# Antibody Fv design against a bacterial ParE-like toxin domain-containing protein

Target sequence: MKIARTRSFKKEYEKLEVMMRDAVDKKLILLLKNSRHPSLRFKKVKGHAGIWEISITMHYRLLLLIEDNCYTMLRIGTHDILNKI

Starting Fv, with the heavy and light chains each numbered sequentially: VH: QVQLVQSGAEVKKPGSSVKVSCKASGGKSIVYDIGWVRQAPGQGLEWVGSVDFFDGTPNYARKFQGRVTITADKSSNIAYMELTSLRFEDTAVYYCARDDGAYDYIGGPDDDIAYHVWGQGTTVTVSS VL: QSALTQPPSASGSPGQSVTISCTGTYNEGDGYTVGSWYQQHAGKVPKLMIFEVSKRSSGVPDRFSGSKSGNTASLTVSGLQAEDEADYYCSSYSDKLDTTVFGGGTKLTVL

In silico complex, binder last:
Amino acid sequence: MKIARTRSFKKEYEKLEVMMRDAVDKKLILLLKNSRHPSLRFKKVKGHAGIWEISITMHYRLLLLIEDNCYTMLRIGTHDILNKI
Amino acid sequence: QVQLVQSGAEVKKPGSSVKVSCKASGGKSIVYDIGWVRQAPGQGLEWVGSVDFFDGTPNYARKFQGRVTITADKSSNIAYMELTSLRFEDTAVYYCARDDGAYDYIGGPDDDIAYHVWGQGTTVTVSS
Amino acid sequence: QSALTQPPSASGSPGQSVTISCTGTYNEGDGYTVGSWYQQHAGKVPKLMIFEVSKRSSGVPDRFSGSKSGNTASLTVSGLQAEDEADYYCSSYSDKLDTTVFGGGTKLTVL
Repeated sequence: MKIARTRSFKKEYEKLEVMMRDAVDKKLILLLKNSRHPSLRFKKVKGHAGIWEISITMHYRLLLLIEDNCYTMLRIGTHDILNKI
Repeated sequence: QVQLVQSGAEVKKPGSSVKVSCKASGGKSIVYDIGWVRQAPGQGLEWVGSVDFFDGTPNYARKFQGRVTITADKSSNIAYMELTSLRFEDTAVYYCARDDGAYDYIGGPDDDIAYHVWGQGTTVTVSS
Repeated sequence: QSALTQPPSASGSPGQSVTISCTGTYNEGDGYTVGSWYQQHAGKVPKLMIFEVSKRSSGVPDRFSGSKSGNTASLTVSGLQAEDEADYYCSSYSDKLDTTVFGGGTKLTVL
């Protein structure tokens, strides 16, 4: 599996505090090592084919697209990002 | 094969507005950007702005800030560019163009905008 | 005002090589990097030739090559053919400003 991201994801990521960016990076490494790890809480987003969610912390979520052996990072933010897709 | 098909030519008076459409078809990815590039007669290419089709985020060249609105209708795969307060110097061919909106997460040198596919162009003529 | 400077014209004979330069005149903090080249024949839509400094777009022959040194990108066309006669534009994207700019264009004449 390979990781890509959108320009919008990059902008959202860059606005995060350093500790949150580190948390994101750790979860992405974990996603590549073991996508079934319980702390990811990896699940499909209802109504959006190919879009998945992982948990970064209790409050922060990451949305990604899975296509052709690639995880594409779409959004990072609080739980309300699900209402914005 | 990705294709971009634009709306037809427009003739407008100074001070009015124009709205050009660009329909994208044939692509597999749902992550892409549509940019708008114009070319006045005998002149070079000028970037107007763009929109991210997944989340609807627009970006505008400073020159057009306040006069241009670029939108995306995700359900129909149509992008729109509306330019207001038209002037004679806005006479140009307006192209839409598609960029792939995904980049390597790790170690990519630079994000770049690369317009791999272009629409046929829409001629906008501003005359009294 | 264009933030990318290209020579207005270039020329070469069939079989020769021609290099077109594109120099950024931005402040360092504006975040522009020169990365793409477009070809436009008279009356036609632009065509992407080079992206990410040196990658050829699909179907572009390997006699077209791109490179960069500092704020200057170069497009080199080797083995010139009559069909290479066109206008060539460089472009640059700023991640900081979320904007793209084009150079003023270079008219390439094949003698």

All complexes here are computed models, and the binding outcomes drawn from them are predictions, not measurements.

## The basic patch from R5 to K11

The first variant combines heavy D111->M/light D95->G. Heavy D111, in CDR-H3, forms salt bridges with target R5 and K10. Light D95, in CDR-L3, pairs with K10, hydrogen-bonds to K11 through its backbone and lies near the like-charged E14. The variant is a poorer predicted binder, and the starting design remains the parent. No reliable pose emerges, though removing both acids from a basic surface is a plausible cause.

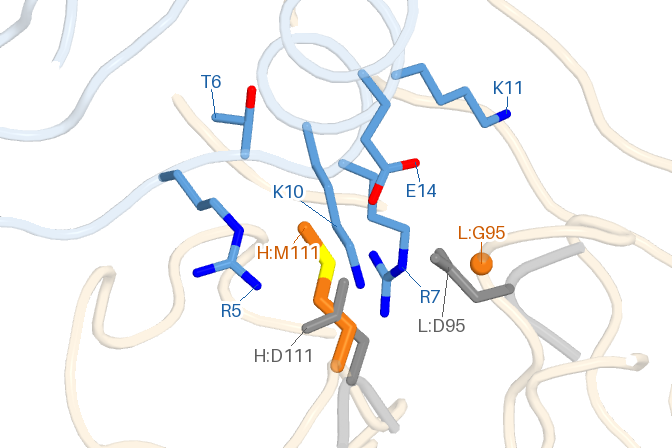
Heavy D111->M/light D95->G near target R5, R7, K10 and K11, with old side chains in gray, new ones in orange and target residues in blue. Only one of the repeated predictions is pictured each time, with dashes for its possible hydrogen bonds; the text goes by what most predictions agree on, which may be fewer bonds.

Heavy D55->L/D111->W replaces a CDR-H2 hydrogen bond to target S8 and the same D111 salt bridges. Predicted affinity is about unchanged, so the parent stays. L55 rests against target R75, and W111 lies across R5, T6, R7 and K10, while heavy Y103 loses its packing with R5 and R7. The broad indole may make up for the missing charge.

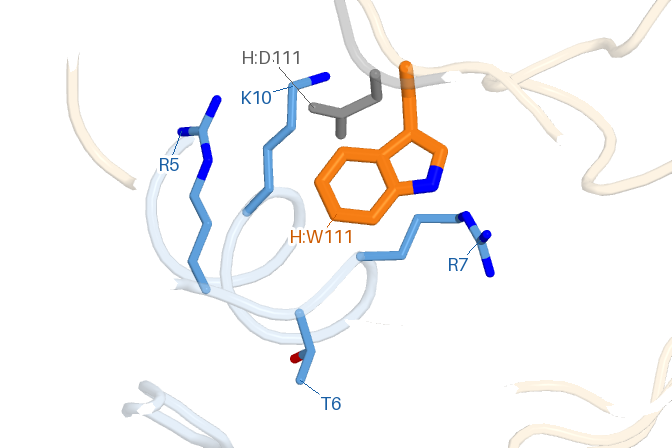
Heavy D111->W beside target R5, T6, R7 and K10.

Heavy G101->N adds a side chain in CDR-H3 where glycine only grazes target R5, T6 and R7. The change is predicted to improve binding and is carried forward. N101 fits against T6 and R7 and hydrogen-bonds to the R7 backbone, suggesting that a small amide both fills the space and satisfies a main-chain polar group. Heavy V31 also gains contact with target L65 and L74, and heavy D55 trades S8 for a salt bridge with R75.

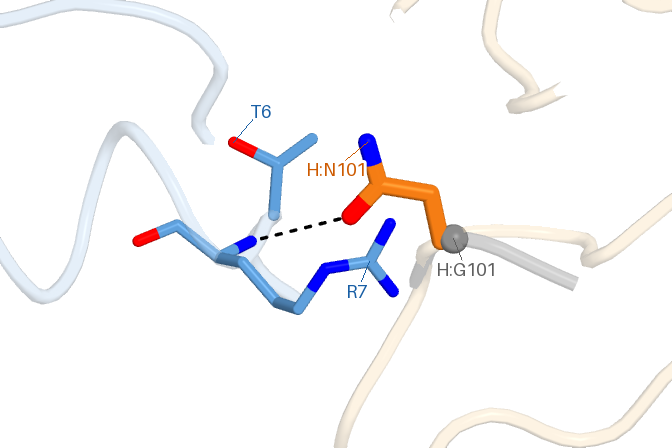
Heavy G101->N beside target T6 and R7.

In heavy D52->E/light Y93->G, the CDR-H2 aspartate only brushes target S8, while the CDR-L3 tyrosine leans on R7. This variant scores far below the parent in the predictions and is dropped. E52 gains a hydrogen bond to S8, but G93 has no lasting contact, and light D95 lets go of K11. Losing the ring beside R7 may be costly, although the longer acid could also be responsible.

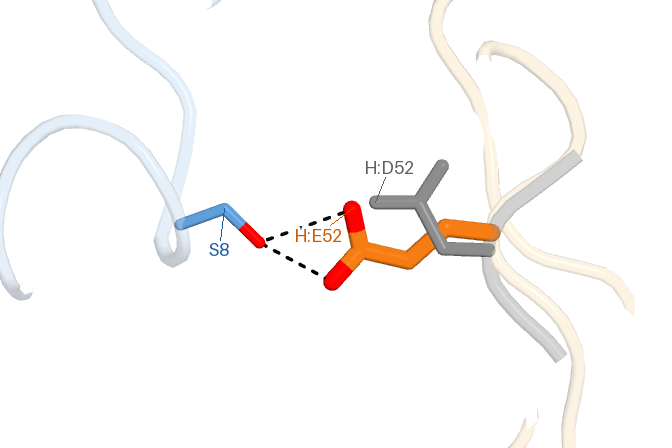
Heavy D52->E beside target S8.

Light D95->N neutralizes a residue that now forms salt bridges with target K10 and K11, hydrogen-bonds to K11 through its backbone and sits near E14. It is expected neither to help nor to hurt, and is not kept. The backbone bond survives, and heavy F54 picks up contact with target R75. Relief from repulsion by E14 may offset the lost salt bridges.

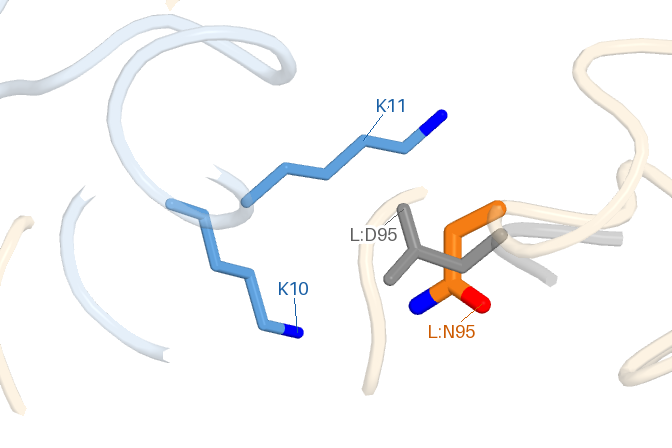
Light D95->N beside target K10 and K11.

Heavy N101->D puts an acid in place of the amide that contacts target T6 and bonds to the R7 backbone. Predicted affinity decreases sharply, and N101 stays. The complex cannot be modeled with confidence, so the reason is uncertain. Aspartate has nearly the same shape, but it cannot donate a hydrogen bond and is costly to bury.

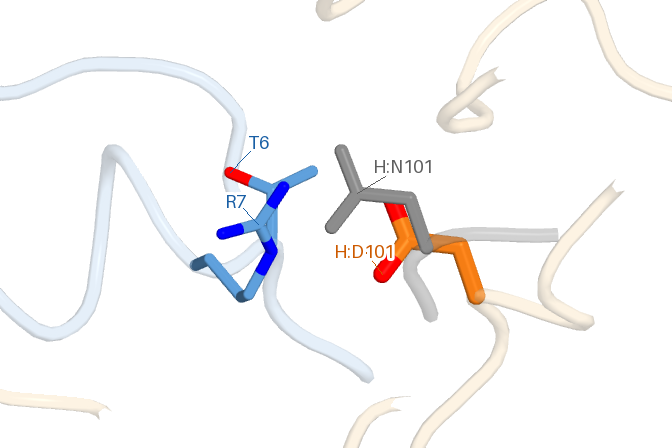
Heavy N101->D beside target T6 and R7.

## The N-terminal strand and the flanking helices

Heavy Y105->F/P109->G alters two CDR-H3 positions. Y105 pairs backbone to backbone with target I3, nestles among I3, R5, F9, L28 and M73, and hydrogen-bonds to D25, whereas P109 has no consistent contact. The variant is a better predicted binder and becomes the parent. F105 keeps the backbone pairing, gives up D25 and M73, and adds A4 and Y13. A plain phenyl ring may suit this largely nonpolar pocket, but G109, also out of contact, could contribute by relaxing the loop.

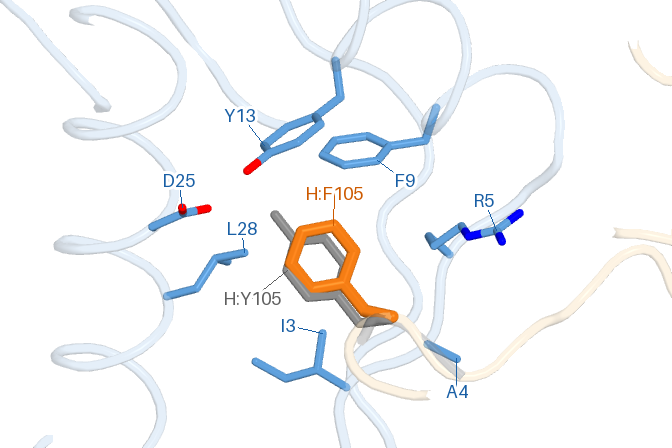
Heavy Y105->F among target I3, A4, R5, F9, Y13, D25 and L28.

Heavy I113->D replaces a CDR-H3 side chain that lies against target R7. It is predicted to impair binding severely and is discarded. D113 does form a salt bridge with R7, but heavy N101 loses its packing there and light D95 loses K11. Heavy D33 and D99 already pair with this arginine, so it probably gains more from a nonpolar neighbor than from another acid.

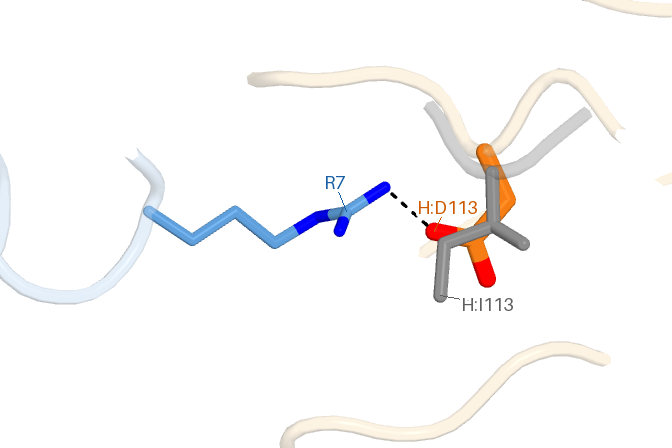
Heavy I113->D beside target R7.

Heavy N101->L swaps the amide at target T6 and R7 for a hydrocarbon of similar size. The result is a much poorer predicted binder, so the parent is retained. L101 only skims R5 and T6. Target R7 gains bonds to light Y93 and D95 but loses heavy D33, and heavy V31 leaves L65 and L74. Together with the glycine and aspartate results, this points to a preference for a neutral hydrogen-bonding side chain.

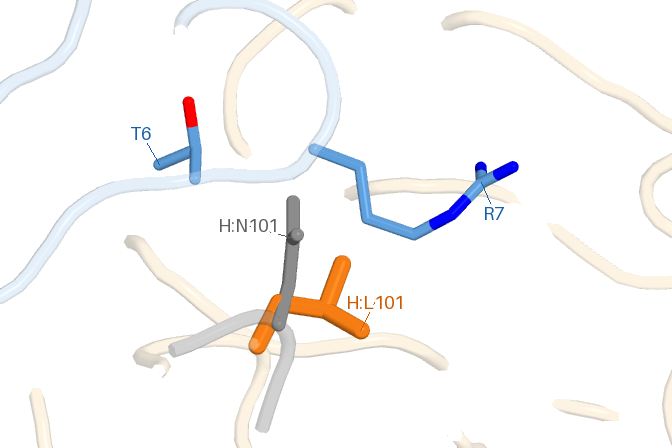
Heavy N101->L beside target T6 and R7.

Heavy D52->A/D111->Y removes one acid that is marginally in touch with target S8 and another that bridges R5 and K10 and contacts R7. Predicted affinity falls steeply, and neither change is kept. A52 has no stable partner, Y111 touches only R5, and heavy F105 exchanges target A4 for M73. Tyrosine covers less of the patch than tryptophan does, which may matter. However, both variants that alter D52 fare very badly in the predictions, so it may have a role its contacts do not reveal.

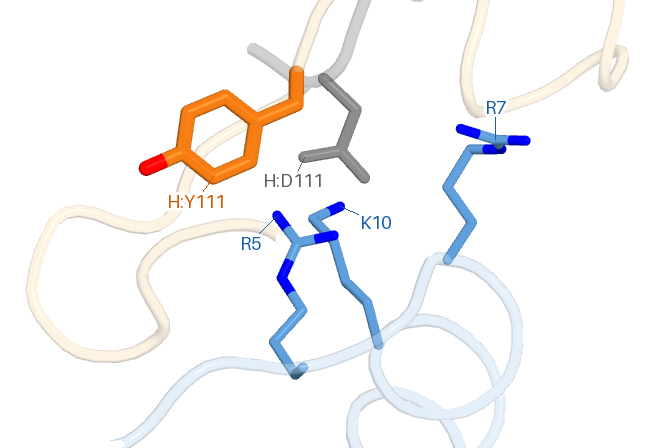
Heavy D111->Y beside target R5, R7 and K10.

In heavy I106->W/light D95->E, the CDR-H3 isoleucine has no regular target contact, and the aspartate engages K10 and K11. The pair is expected to help binding, and both changes enter the parent. W106 reaches target I29 on the helix that also carries L28, while E95 holds only the salt bridge to K10. The added hydrophobic contact is a likely benefit, but neither change is tested alone.

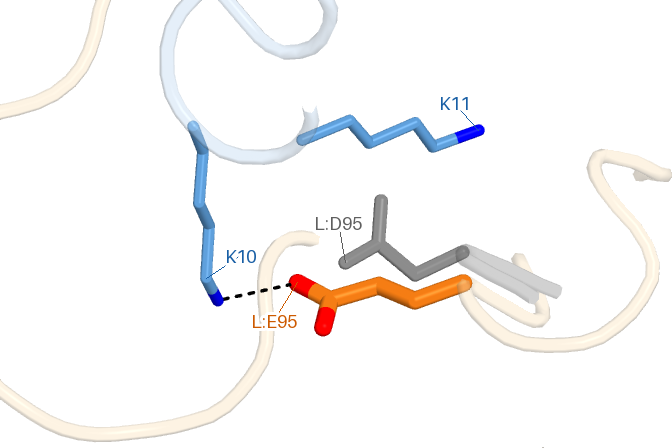
Light D95->E beside target K10 and K11.

Heavy Y103->Q/light D98->W replaces a CDR-H3 tyrosine that pairs with the target R5 backbone, lies along R5 and R7 and hydrogen-bonds to R7, together with a CDR-L3 acid that binds K11. The prediction puts this variant below the parent, which stays. Q103 keeps only the backbone pairing, W98 leans on K11, and heavy W106 gains target I3 and L28. The loss could come from the missing ring against the arginines, the missing salt bridge, or both.

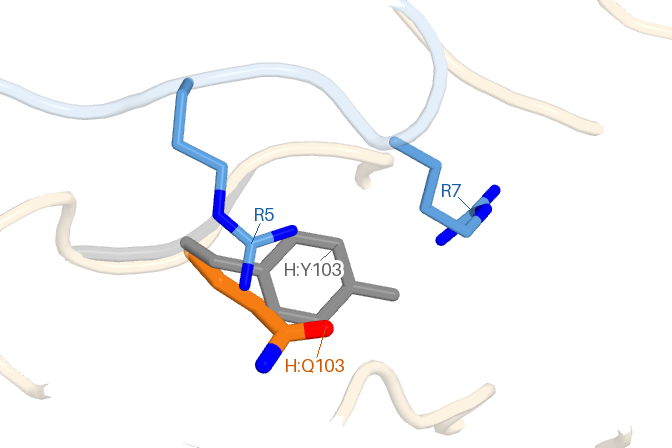
Heavy Y103->Q beside target R5 and R7.

Heavy D111->V changes only the acid that bridges target R5 and K10 and touches R7. Predicted affinity decreases, so D111 is retained. V111 contacts R7 and K10, but heavy Y103 loses its packing with R5 and light E95 ends up near target E14. This single change suggests that the charge is useful, and that a small hydrophobe cannot compensate as tryptophan might.

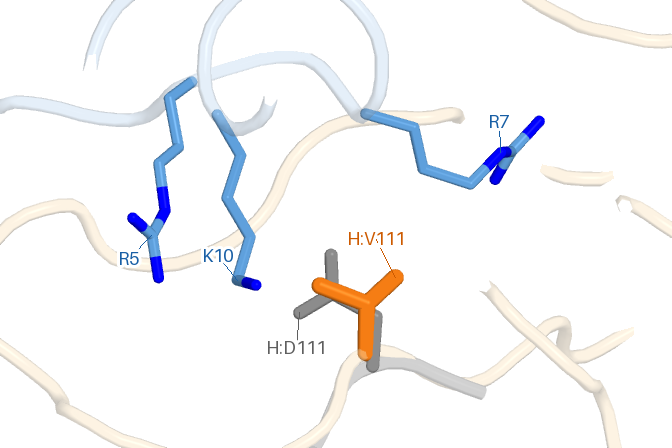
Heavy D111->V beside target R5, R7 and K10.

## The strand surface and its rim

Heavy K28->T/A102->T changes a CDR-H1 residue at the edge of target E67 and a CDR-H3 residue at the edge of R5. Predicted binding holds level, and the parent stands. T28 still only grazes E67, T102 brushes A4, R5 and T72, and heavy V31 loses L74. Neither position seems engaged enough for these changes to matter.

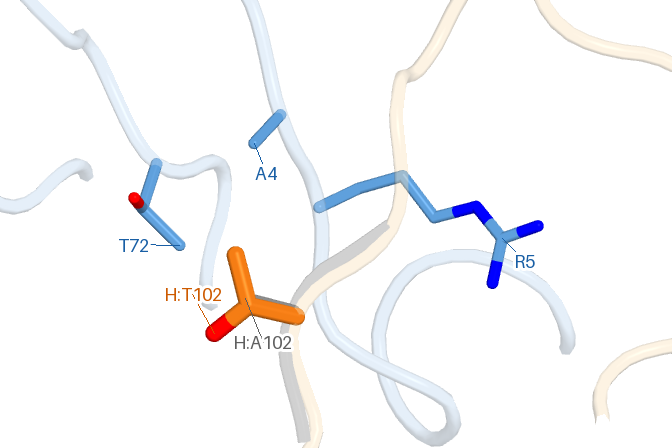
Heavy A102->T near target A4, R5 and T72.

Heavy F105->K/light Y93->T removes the ring in the pocket around target I3, F9, Y13 and L28, along with the ring beside R7. The combination is expected to hurt binding and is set aside. K105 keeps the I3 backbone pairing and forms a salt bridge with D25, but loses A4 and F9, while T93 makes no persistent contact. The new ion pair apparently cannot replace the aromatic packing, though the cost cannot be divided between the sites.

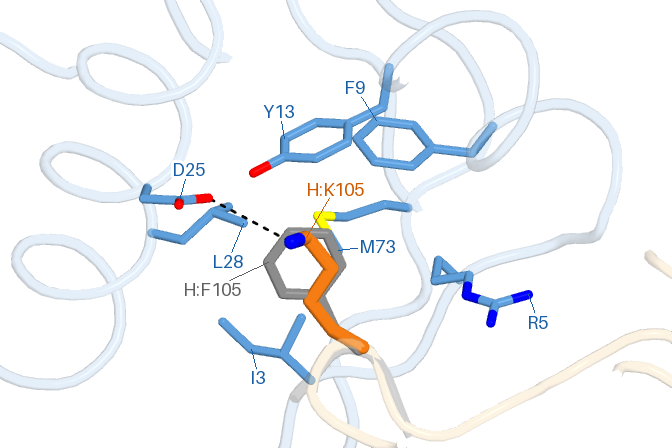
Heavy F105->K among target I3, R5, F9, Y13, D25, L28 and M73.

Heavy F54->L/light D98->E shrinks a CDR-H2 residue covering target I51, L74 and I85 and lengthens the acid paired with K11. The variant is predicted to bind about as well as the parent and is not adopted. L54 retains only L74, and E98 preserves the salt bridge. Keeping the chemical character of each site may be enough.

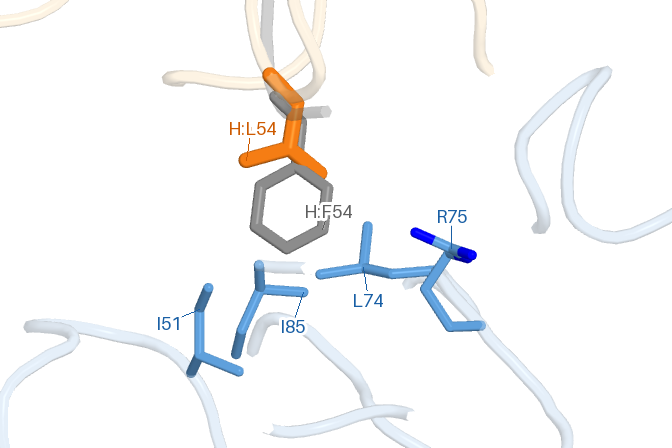
Heavy F54->L near target I51, L74, R75 and I85.

Heavy A102->S adds a hydroxyl to a residue that hardly reaches target R5. Predicted affinity stays much the same, and alanine remains. S102 lightly touches A4 and R5 without forming a hydrogen bond, consistent with a position that tolerates small side chains.

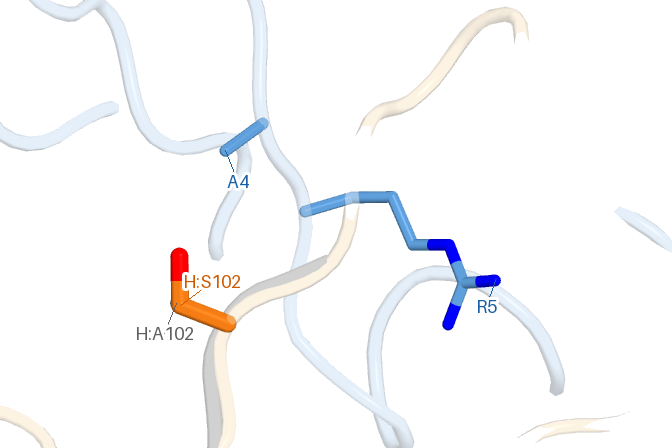
Heavy A102->S near target A4 and R5.

Heavy D55->T/D99->Q neutralizes an acid now only loosely near target S8, R75 and K84, and a CDR-H3 acid that pairs with R7. The variant scores level with the parent in the predictions and is not kept. T55 skims S8 and Q99 has no settled contact. Heavy N101 and light Y93 lose their packing with R7, but N101 gains a hydrogen bond to it, which may compensate. Heavy V31 shifts from target L74 to T6.

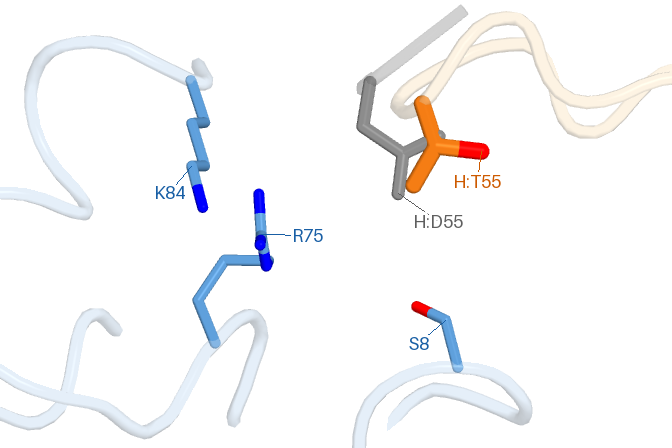
Heavy D55->T near target S8, R75 and K84.

## What the target wants from a binder

The best design carries heavy G101->N/Y105->F/I106->W/P109->G and light D95->E. It is a far better predicted binder than the starting Fv, and its interface is modeled with confidence.

Final sequence: VH: QVQLVQSGAEVKKPGSSVKVSCKASGGKSIVYDIGWVRQAPGQGLEWVGSVDFFDGTPNYARKFQGRVTITADKSSNIAYMELTSLRFEDTAVYYCARDDNAYDFWGGGDDDIAYHVWGQGTTVTVSS VL: QSALTQPPSASGSPGQSVTISCTGTYNEGDGYTVGSWYQQHAGKVPKLMIFEVSKRSSGVPDRFSGSKSGNTASLTVSGLQAEDEADYYCSSYSEKLDTTVFGGGTKLTVL

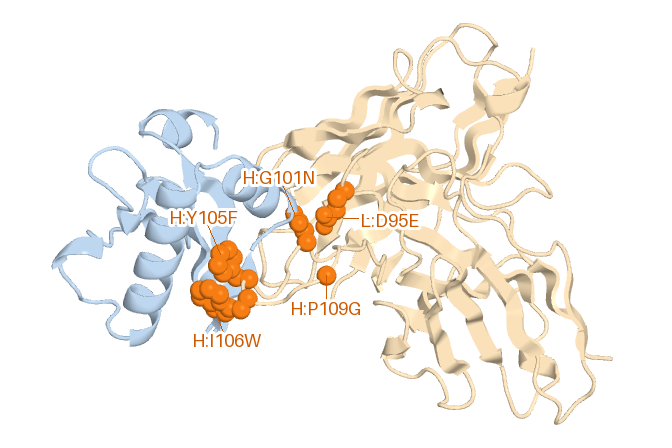
The whole final complex, with the target in pale blue, the binder in pale orange and side chains that differ from the start as orange spheres.

The predictions favor a CDR-H3 that pairs with the target's N-terminal strand through the backbones of heavy 103 and 105. They also favor large nonpolar side chains nearby, with heavy F105 in the pocket lined by target I3, F9, Y13 and L28, and heavy W106 against I29, although each arrives with a second change. Heavy I30, V31 and F54 cover another hydrophobic area at target I51, L65, L74 and I85.

Target R7 is the hub, and the models favor mixed chemistry around it: a neutral amide at heavy 101, a nonpolar side chain at heavy 113 and, on evidence from paired changes, tyrosines at heavy 103 and light 93. Heavy D33 and D99 supply countercharge, though D99 appears replaceable. An acid is favored at heavy 111 for target R5 and K10, while light E95 and D98 meet K10 and K11. Heavy 28, 55 and 102 look tolerant of the substitutions tried.

The predictions argue against acids at heavy 101 or 113, leucine at heavy 101 and valine at heavy 111, and they suggest caution in altering heavy D52 or removing the interface's rings around R7. Even on this basic surface, a new salt bridge is not expected to help when it displaces good packing.